# Fitting a nanobody to a helical face of Hsp70-Hsp90 organizing protein 1

The surface this nanobody covers is mostly helical, a mix of hydrophobic, polar and charged side chains with a loop proline alongside. It belongs to Hsp70-Hsp90 organizing protein 1, a co-chaperone, here from the grass family.

Target sequence: MPHYSNRSFCHLKIGAARDALVDANACISLQPDWPKAYYRKGAALMSLKEYKEARNAFMEGLKLDPSNLDIQNAYGEAEEAMIKNHSTGQSVEPLE

Starting nanobody: QVQLVESGGGLVQAGDSLRLSCAASGLTRVIFAMGWFRQAPGREREFVASIDIVGNTDYGTDSVKGRFAISRDNAKNTMYLQMNSLKPEDTAVYYCAARDPGRPPDDYQYWGQGTQVTVSS

Predicted structure:
């Protein structure tokens, strides 16, 4: 399973939120069925205040692992942030 | 302030179909999962079916799974239970329930008042 060598890349350290987003997207490219990569993408997007995109990333993680309580909670937080920040959260439509 | 209102119950004959609806209102946050429970007189409440926000479903027994179908309209915050080939054993009060994100699978915070389904022989 070649995914383990790519996991060390996906565990790259905490950097600027921009760098974390790049790393998460790289992880998704390498293993698109890995829920944690979408969770990391969403978390980076939350730090960038891209709440709609964060919610969409968390939803992709939930499609893969619906019972994951951390992703569920993060999804809920992104939705709340979108509602409270709708004037600032009108960014480009997400991948769906 | 979340309120769940069931509708669609009634008296039917064995073999008939019914469609239950549950509308959620007063939401301050997204509802992660919604479910149906039922309670016949003198029995404990039992799990019938659930559906989460991504569309995954679960059913309480094989008999229910083969006859009942749960669905959800996230835009309307409404859940449905299509009940086919009803049997007298399905007679019960059917309750709608809803669960917040981040809660264990059996931890439902919101409950409706219930709708009676009676299936006569």
């Amino acid at each position: 399973m070649p995914h383990y060598s790519n996991r060390s890349f996906c565990h790259l350290k905490i950097g600027a939120a921009r760098d974390a987003l790049v790393d998460a997207n790289a992880c998704i490219s390498l293993q698109p069925d890995w829920p944690k990569a979408y969770y990391r993408k969403g978390a980076a997007l939350m730090s960038l205040k891209e709440y709609k995109e964060a919610r969409n990333a968390f939803m992709e993680g939930l499609k893969l692992d619906p019972s994951n309580l951390d992703i569920q909670n993060a999804y809920g937080e992104a939705e709340e942030a979108m509602i409270k920040n709708h004037s600032t959260g009108q960014s480009v439509e997400p991948l769906e | 302030q979340v309120q769940l209102v069931e509708s669609g119950g009634g008296l039917v004959q064995a073999g008939d179909s019914l469609r239950l609806s549950c509308a959620a209102s007063g939401l301050t946050r997204v509802i992660f999962a919604m479910g149906w429970f039922r309670q016949a007189p003198g029995r404990e409440r039992e799990f019938v079916a659930s559906i989460d926000i991504v569309g995954n479903t679960d059913y309480g027994t094989d008999s229910v799974k083969g006859r009942f179908a749960i669905s959800r309209d996230n835009a309307k915050n409404t859940m449905y239970l299509q009940m086919n080939s009803l049997k007298p054993e399905d007679t019960a009060v059917y309750y709608c329930a809803a669960r917040d994100p981040g809660r264990p699978p059996d931890d439902y915070q919101y409950w409706g008042q219930g709708t009676q389904v009676t299936v006569s022989s």

Residues are numbered sequentially along each chain, without an antibody numbering scheme. In the binder's CDR1 loop, Arg29 starts with a salt bridge to target Glu80, Val30 rests on target Tyr75 and Glu79, and Phe32 meets target Leu62 and Gln72. In CDR2, Ile53 lies against target Met59 and Tyr75, and Val54 against target Leu62, Lys63 and Pro66. In CDR3, Pro101 covers target Gln72 and Gly76, while the backbone of Gly102 hydrogen-bonds to that same glutamine.

All structures and binding outcomes here are computed rather than measured. Each round applies its changes to the best design so far.

## Round 1: V54L

Suppose V54L goes into the binder: what happens to binding? It likely improves. Binder Leu54 keeps the valine's contacts with target Leu62, Lys63 and Pro66 and also reaches Met59. The longer side chain probably covers this largely nonpolar patch more fully. The change carries forward.

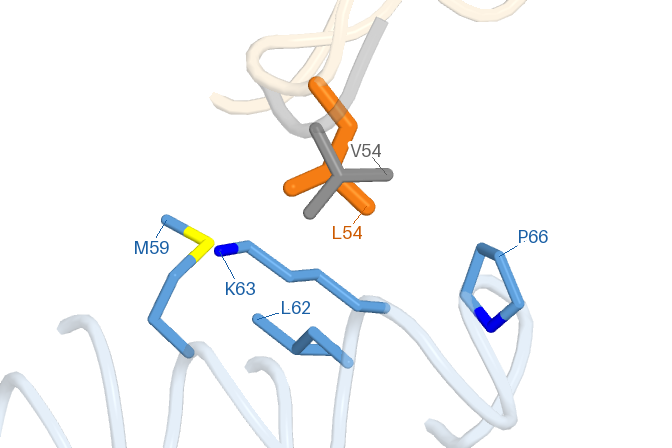
V54L beside target Met59, Leu62, Lys63 and Pro66, with the old side chain gray, the new one orange and target residues blue. These views use one predicted model apiece and draw its polar contacts as dashes; only those that persist from model to model count as bonds in the text.

## Round 2: G102S

Does G102S help or hurt? It is predicted to hurt badly. Binder Gly102 makes a backbone hydrogen bond to target Gln72, and the serine variant cannot be placed reliably. The loop may need glycine's flexibility or small size to make that bond, and glycine stays.

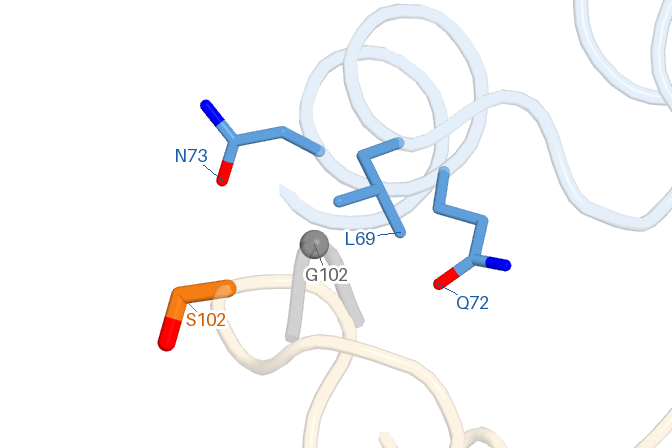
G102S laid onto the earlier pose, near target Leu69, Gln72 and Asn73.

## Round 3: V30M, D100R, P101L

Do V30M, D100R and P101L improve binding, or are they a liability? They improve predicted binding, and all carry forward.

Binder Leu101 keeps the proline's contact with target Gln72 and adds Tyr75, whose ring suits a hydrophobic partner. Binder Met30 settles against target Gly76, which valine only grazes in the preceding design, and binder Arg100 brushes target Gln72 where aspartate has no steady partner.

The pose also shifts, giving binder Arg29 packing and a salt bridge with target Glu79, though it nears the like-charged target Arg55. No single change can claim the gain.

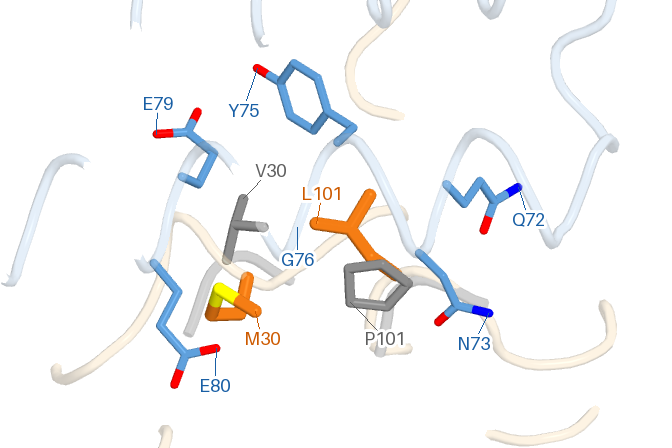
P101L and V30M among target Gln72, Tyr75, Gly76 and Glu79.

## Round 4: L54V, L101K, R103K

What happens if we go with L54V, L101K and R103K? Predicted binding gets much weaker, with no dependable pose. Binder position 54 loses its extra reach, and a charge replaces the leucine against target Tyr75; either could be costly. Binder Arg103 only skims target Leu69 and Gln72 beforehand. The set is dropped.

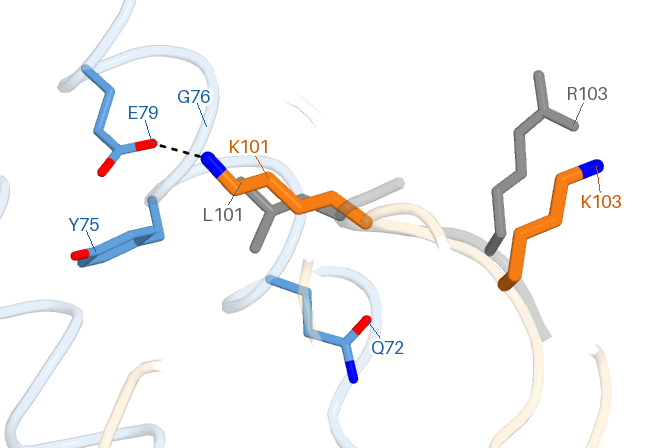
L101K and R103K with target Gln72, Tyr75, Gly76 and Glu79.

## Round 5: P104R

Should you prioritize P104R when choosing binders to make? No, predicted binding falls. Proline and arginine both just graze target Leu69, so the contacts don't explain the loss. Binder Pro104, which stays, may help hold the loop's shape.

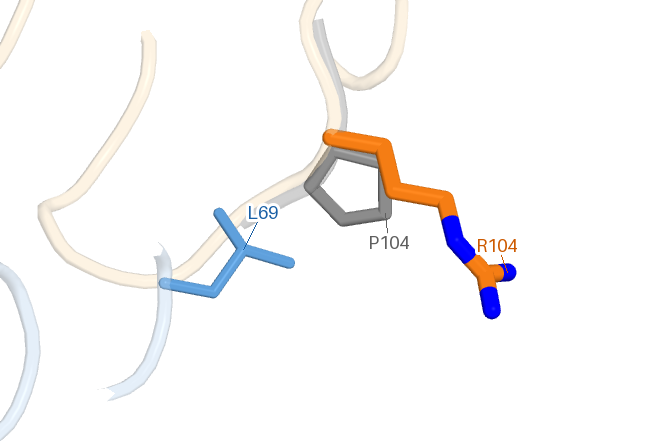
P104R next to target Leu69.

## Round 6: M30V, R100S, L101P

How would you characterise the effect of M30V, R100S and L101P? Unfavourable: modelled binding suffers. Binder Val30 meets target Glu79 instead of Gly76, binder Ser100 has no steady contact, and binder Pro101 trades target Tyr75 for Gly76. Binder Arg29 moves away from target Arg55 but loses its bridge to Glu79. This largely undoes round 3, and none of it is kept.

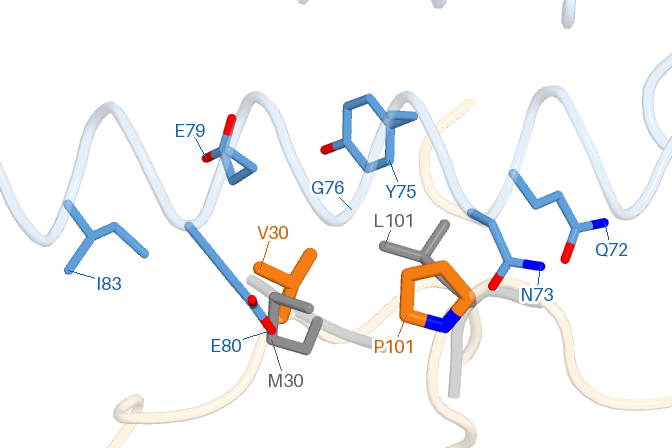
L101P and M30V near target Gln72, Tyr75, Gly76 and Glu79.

## Round 7: N56E

Suppose the binder takes N56E: how does binding respond? It probably weakens sharply. Binder Asn56 has only a glancing contact with target Pro66, yet the glutamate variant finds no convincing placement. So light a contact doesn't explain so large a loss. Asparagine stays.

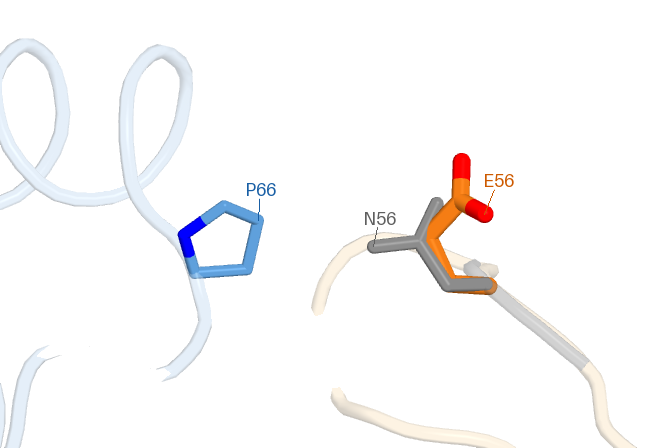
N56E laid onto the earlier pose, beside target Pro66.

## Round 8: M30I, F32I, I53G

Do M30I, F32I and I53G help or hurt? They hurt predicted binding severely, leaving the pose uncertain. Branched isoleucines replace binder Met30, on target Gly76, and binder Phe32, on target Gln72. Glycine removes the side chain lightly touching target Met59 and Tyr75. Lost packing is a plausible cause, and the set is discarded.

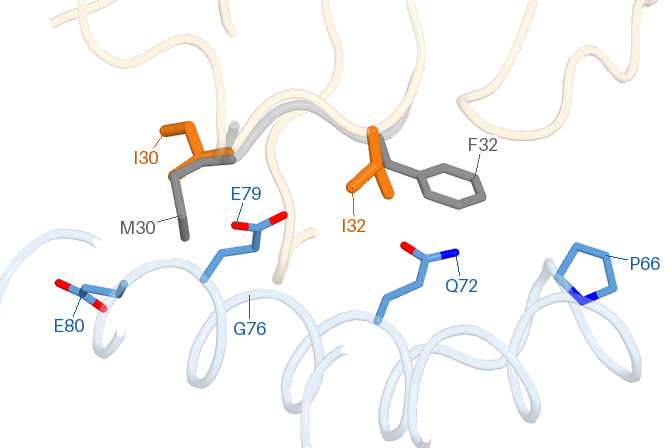
M30I and F32I laid onto the earlier pose, with target Pro66, Gln72 and Gly76.

## Round 9: F32H, L54I, P104Q

Are F32H, L54I and P104Q an improvement or a liability? They are a large predicted liability, with no trustworthy pose. The binder's ring against target Gln72 becomes more polar, its side chain over target Leu62 branches differently, and CDR3 loses a rigid proline. These effects can't be separated, and none of the changes stays.

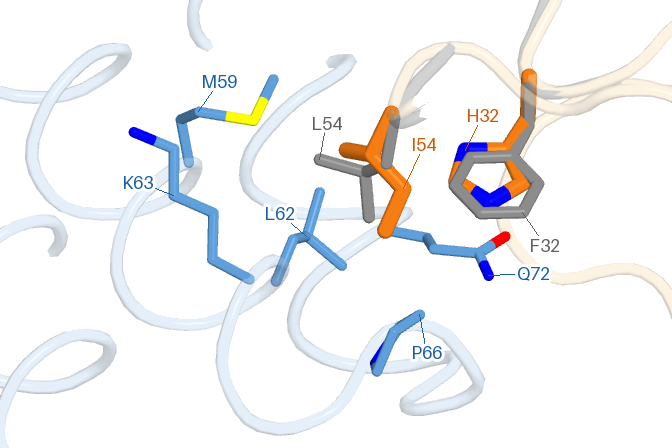
L54I and F32H laid onto the earlier pose, with target Met59, Leu62, Lys63, Pro66 and Gln72.

## Round 10: G102S

What happens with G102S now that its binder neighbours are Arg100 and Leu101? Predicted binding again gets far weaker, and no clear pose emerges. In both settings glycine supplies the backbone bond to target Gln72, which suggests a local need for this residue. It stays.

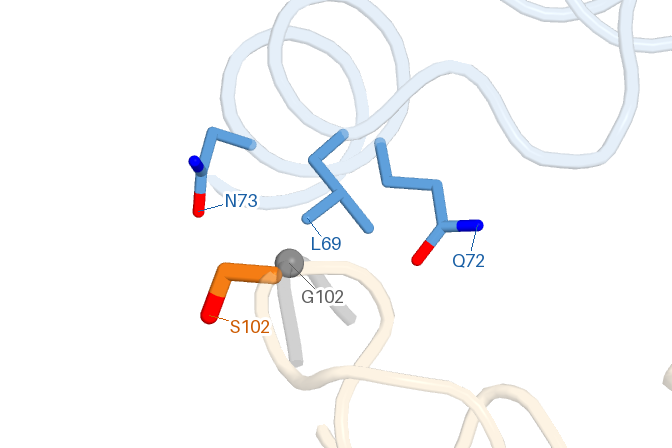
G102S overlaid on the earlier pose, beside target Leu69, Gln72 and Asn73.

## Round 11: M30L, I53M, T57S

Should a binder with M30L, I53M and T57S get priority? Yes, predicted binding rises, making this the best design so far.

Binder Met53 sits firmly against target Met59 and Tyr75, which isoleucine only brushes in the preceding design. A long, flexible, nonpolar chain plausibly suits that pair. Binder position 30 moves from target Gly76 to Glu80, and binder Arg100 gains a salt bridge to the same glutamate. Neither threonine nor serine at binder position 57 makes steady contact. The credit belongs to the set.

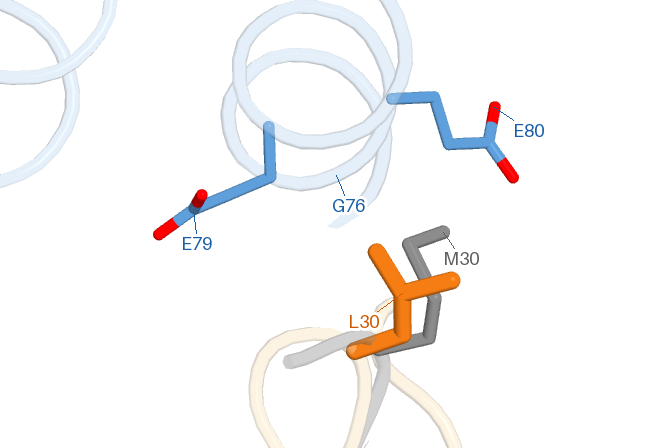
M30L with target Gly76, Glu79 and Glu80.

## Round 12: F32T

What sort of effect does F32T have? A strongly unfavourable one on predicted binding. Binder Phe32 lies against target Gln72, and with threonine the complex has no reliable arrangement. A small polar side chain probably cannot replace the ring's broad surface, so phenylalanine remains.

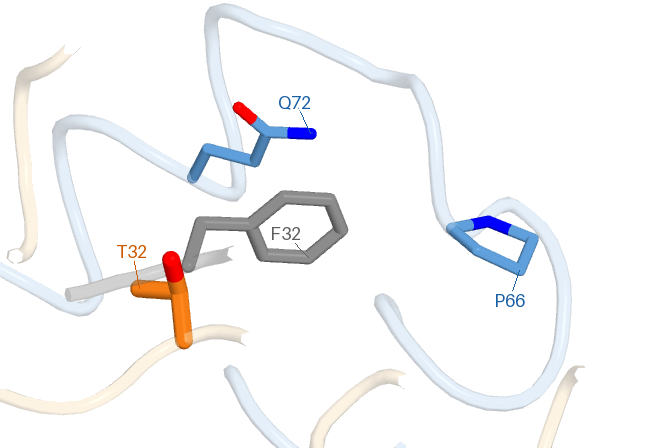
F32T near target Pro66 and Gln72.

## Round 13: N56D

Suppose we introduce N56D: what becomes of binding? It likely weakens a great deal, and the pose is unresolved. Aspartate is nearly the size of binder Asn56, which skims target Pro66. Together with round 7, this hints that negative charge is unwelcome here, though no contact shows why. The change is dropped.

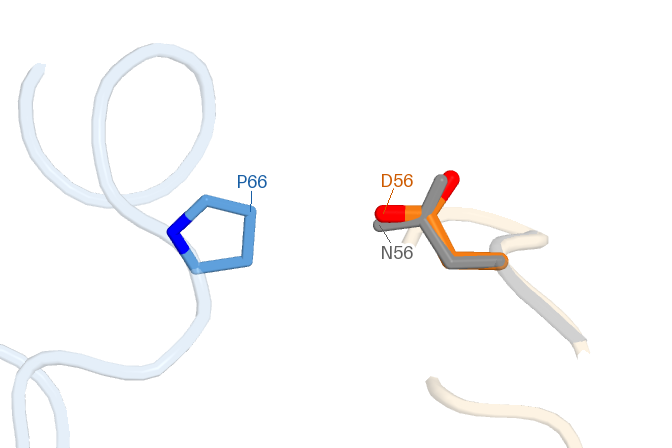
N56D laid onto the earlier pose, beside target Pro66.

## Round 14: L27T, L30M, L101P

Do L27T, L30M and L101P help or hurt? They hurt predicted binding. Binder Thr27 loses the leucine's faint touch on target Ile83, while binder Met30 keeps target Glu80 and adds Gly76. Binder Pro101 gives up target Tyr75 for Gly76, as in round 6. That makes proline a suspect, although neither round isolates it. Nothing carries forward.

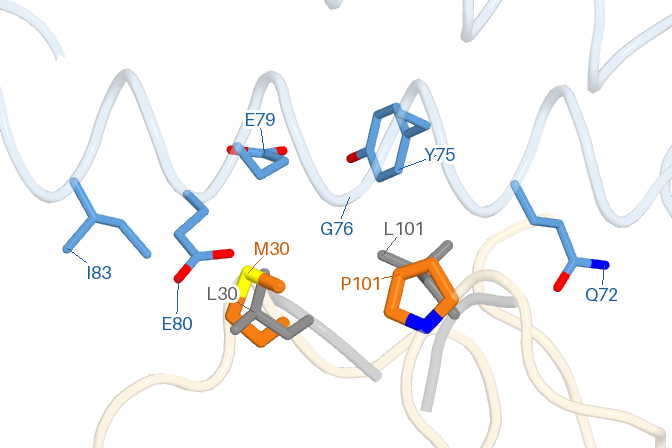
L101P and L30M with target Gln72, Tyr75, Gly76 and Glu80.

## Round 15: R29V, L30R, R100H

Do R29V, L30R and R100H improve binding, or are they a liability? They are a serious liability in the prediction, which yields no firm pose. Binder Arg29 and Arg100 supply the salt bridges to target Glu79 and Glu80, and both are replaced. A new arginine at binder position 30 apparently cannot compensate, and the set is rejected.

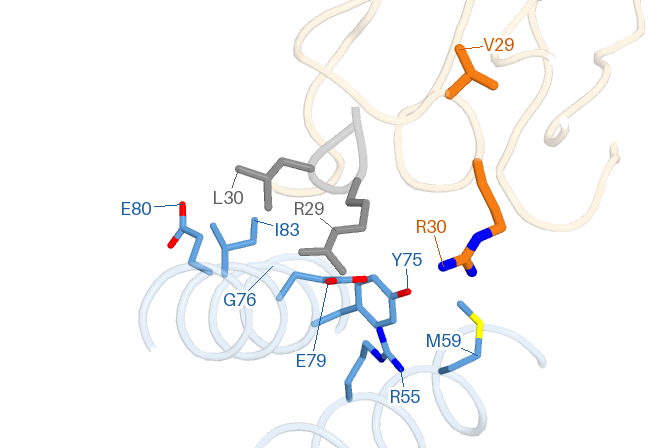
R29V and L30R laid onto the earlier pose, near target Arg55, Glu79 and Glu80.

## Round 16: A33G, L54V, L101P

What happens if we choose A33G, L54V and L101P? Expected binding drops steeply, with no settled placement. The binder loses the leucines that cover target Leu62 and Tyr75. Binder Ala33 has no steady target contact, but glycine there might loosen CDR1. The best design so far stands.

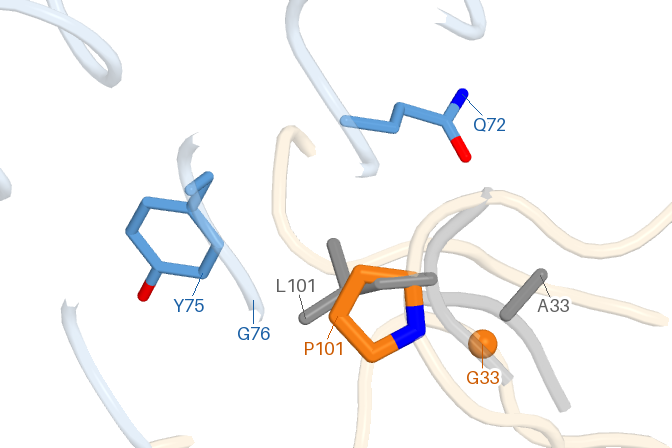
L101P and A33G with target Gln72, Tyr75 and Gly76.

## Round 17: L30I, M53I, L54T

Is the combination of L30I, M53I and L54T worth prioritizing? No, predicted binding falls a long way. Binder Ile30 loses steady contact and Thr54 lets go of target Pro66, although binder Ile53 still meets target Met59 and Tyr75.

Elsewhere, binder Phe32 picks up target Pro66, binder Arg29 switches its bridge from target Glu79 to Glu80, and binder Arg100 loses its bridge. Thinner packing and poorer charge pairing may both contribute. The changes are left behind.

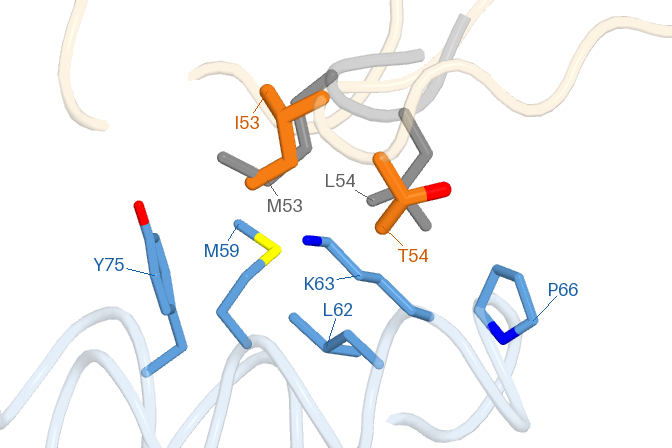
L54T and M53I against target Met59, Leu62, Lys63, Pro66 and Tyr75.

## Round 18: R29Y, L54I, R103W

How do R29Y, L54I and R103W affect binding? Very unfavourably, by prediction, and no credible pose results. Tyrosine cannot reproduce binder Arg29's salt bridge to target Glu79, isoleucine reshapes the side chain facing target Leu62, and tryptophan adds bulk near target Leu69. Any could matter, and none is kept.

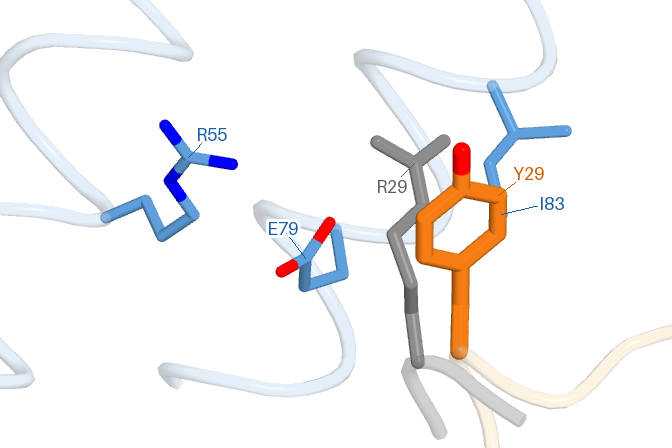
R29Y laid onto the earlier pose, near target Arg55, Glu79 and Ile83.

## Round 19: L54Y

Suppose L54Y goes in: what happens to binding? It probably weakens greatly. Binder Tyr54 touches target Leu62, Lys63 and Pro66 just as leucine does, so the contacts don't account for the loss. The rigid ring and its hydroxyl may fit the patch less well. Leucine stays.

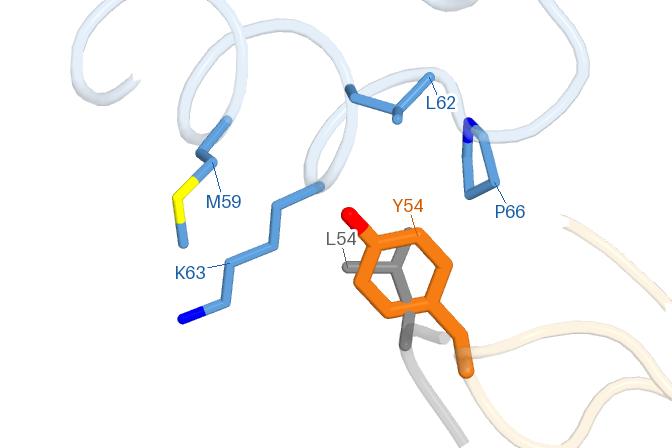
L54Y beside target Met59, Leu62, Lys63 and Pro66.

## What this target wants from a binder

The best design overall comes from round 11. It carries V30L, I53M, V54L, T57S, D100R and P101L, has a confidently modelled interface, and is predicted to bind far better than the start.

Final sequence: QVQLVESGGGLVQAGDSLRLSCAASGLTRLIFAMGWFRQAPGREREFVASIDMLGNSDYGTDSVKGRFAISRDNAKNTMYLQMNSLKPEDTAVYYCAARRLGRPPDDYQYWGQGTQVTVSS

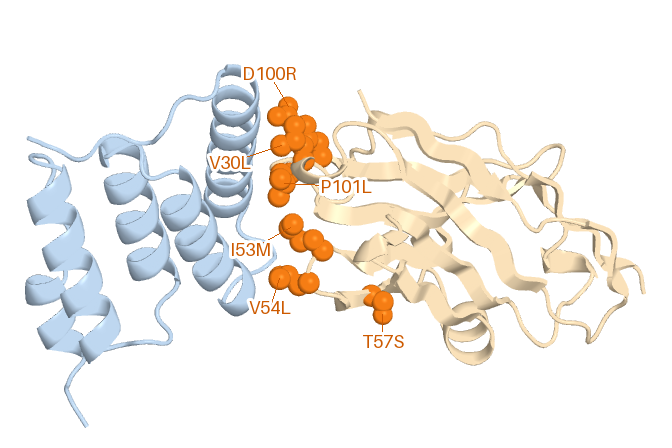
The whole final complex, with the target pale blue, the binder pale orange and side chains that differ from the start as orange spheres.

The predictions favor flexible hydrophobic side chains on the nonpolar surface: binder Leu54 on target Leu62, Lys63 and Pro66, binder Met53 on target Met59 and Tyr75, and binder Leu101 on target Tyr75 and Gln72. Only Leu54 shows its benefit in isolation.

Around target Gln72, they favor keeping the binder's Phe32 ring and Gly102 backbone bond. At target Glu79 and Glu80, they favor positive partners, binder Arg29 and Arg100, with Leu30 packed alongside, though that evidence comes from combined changes.

The predictions argue against acidic residues at binder position 56, serine at 102, threonine at 32, tyrosine at 54 and, less strongly, arginine at 104. Binder Asn56 and Pro104 hardly meet the target, so a light contact is no guarantee that a position is free to change.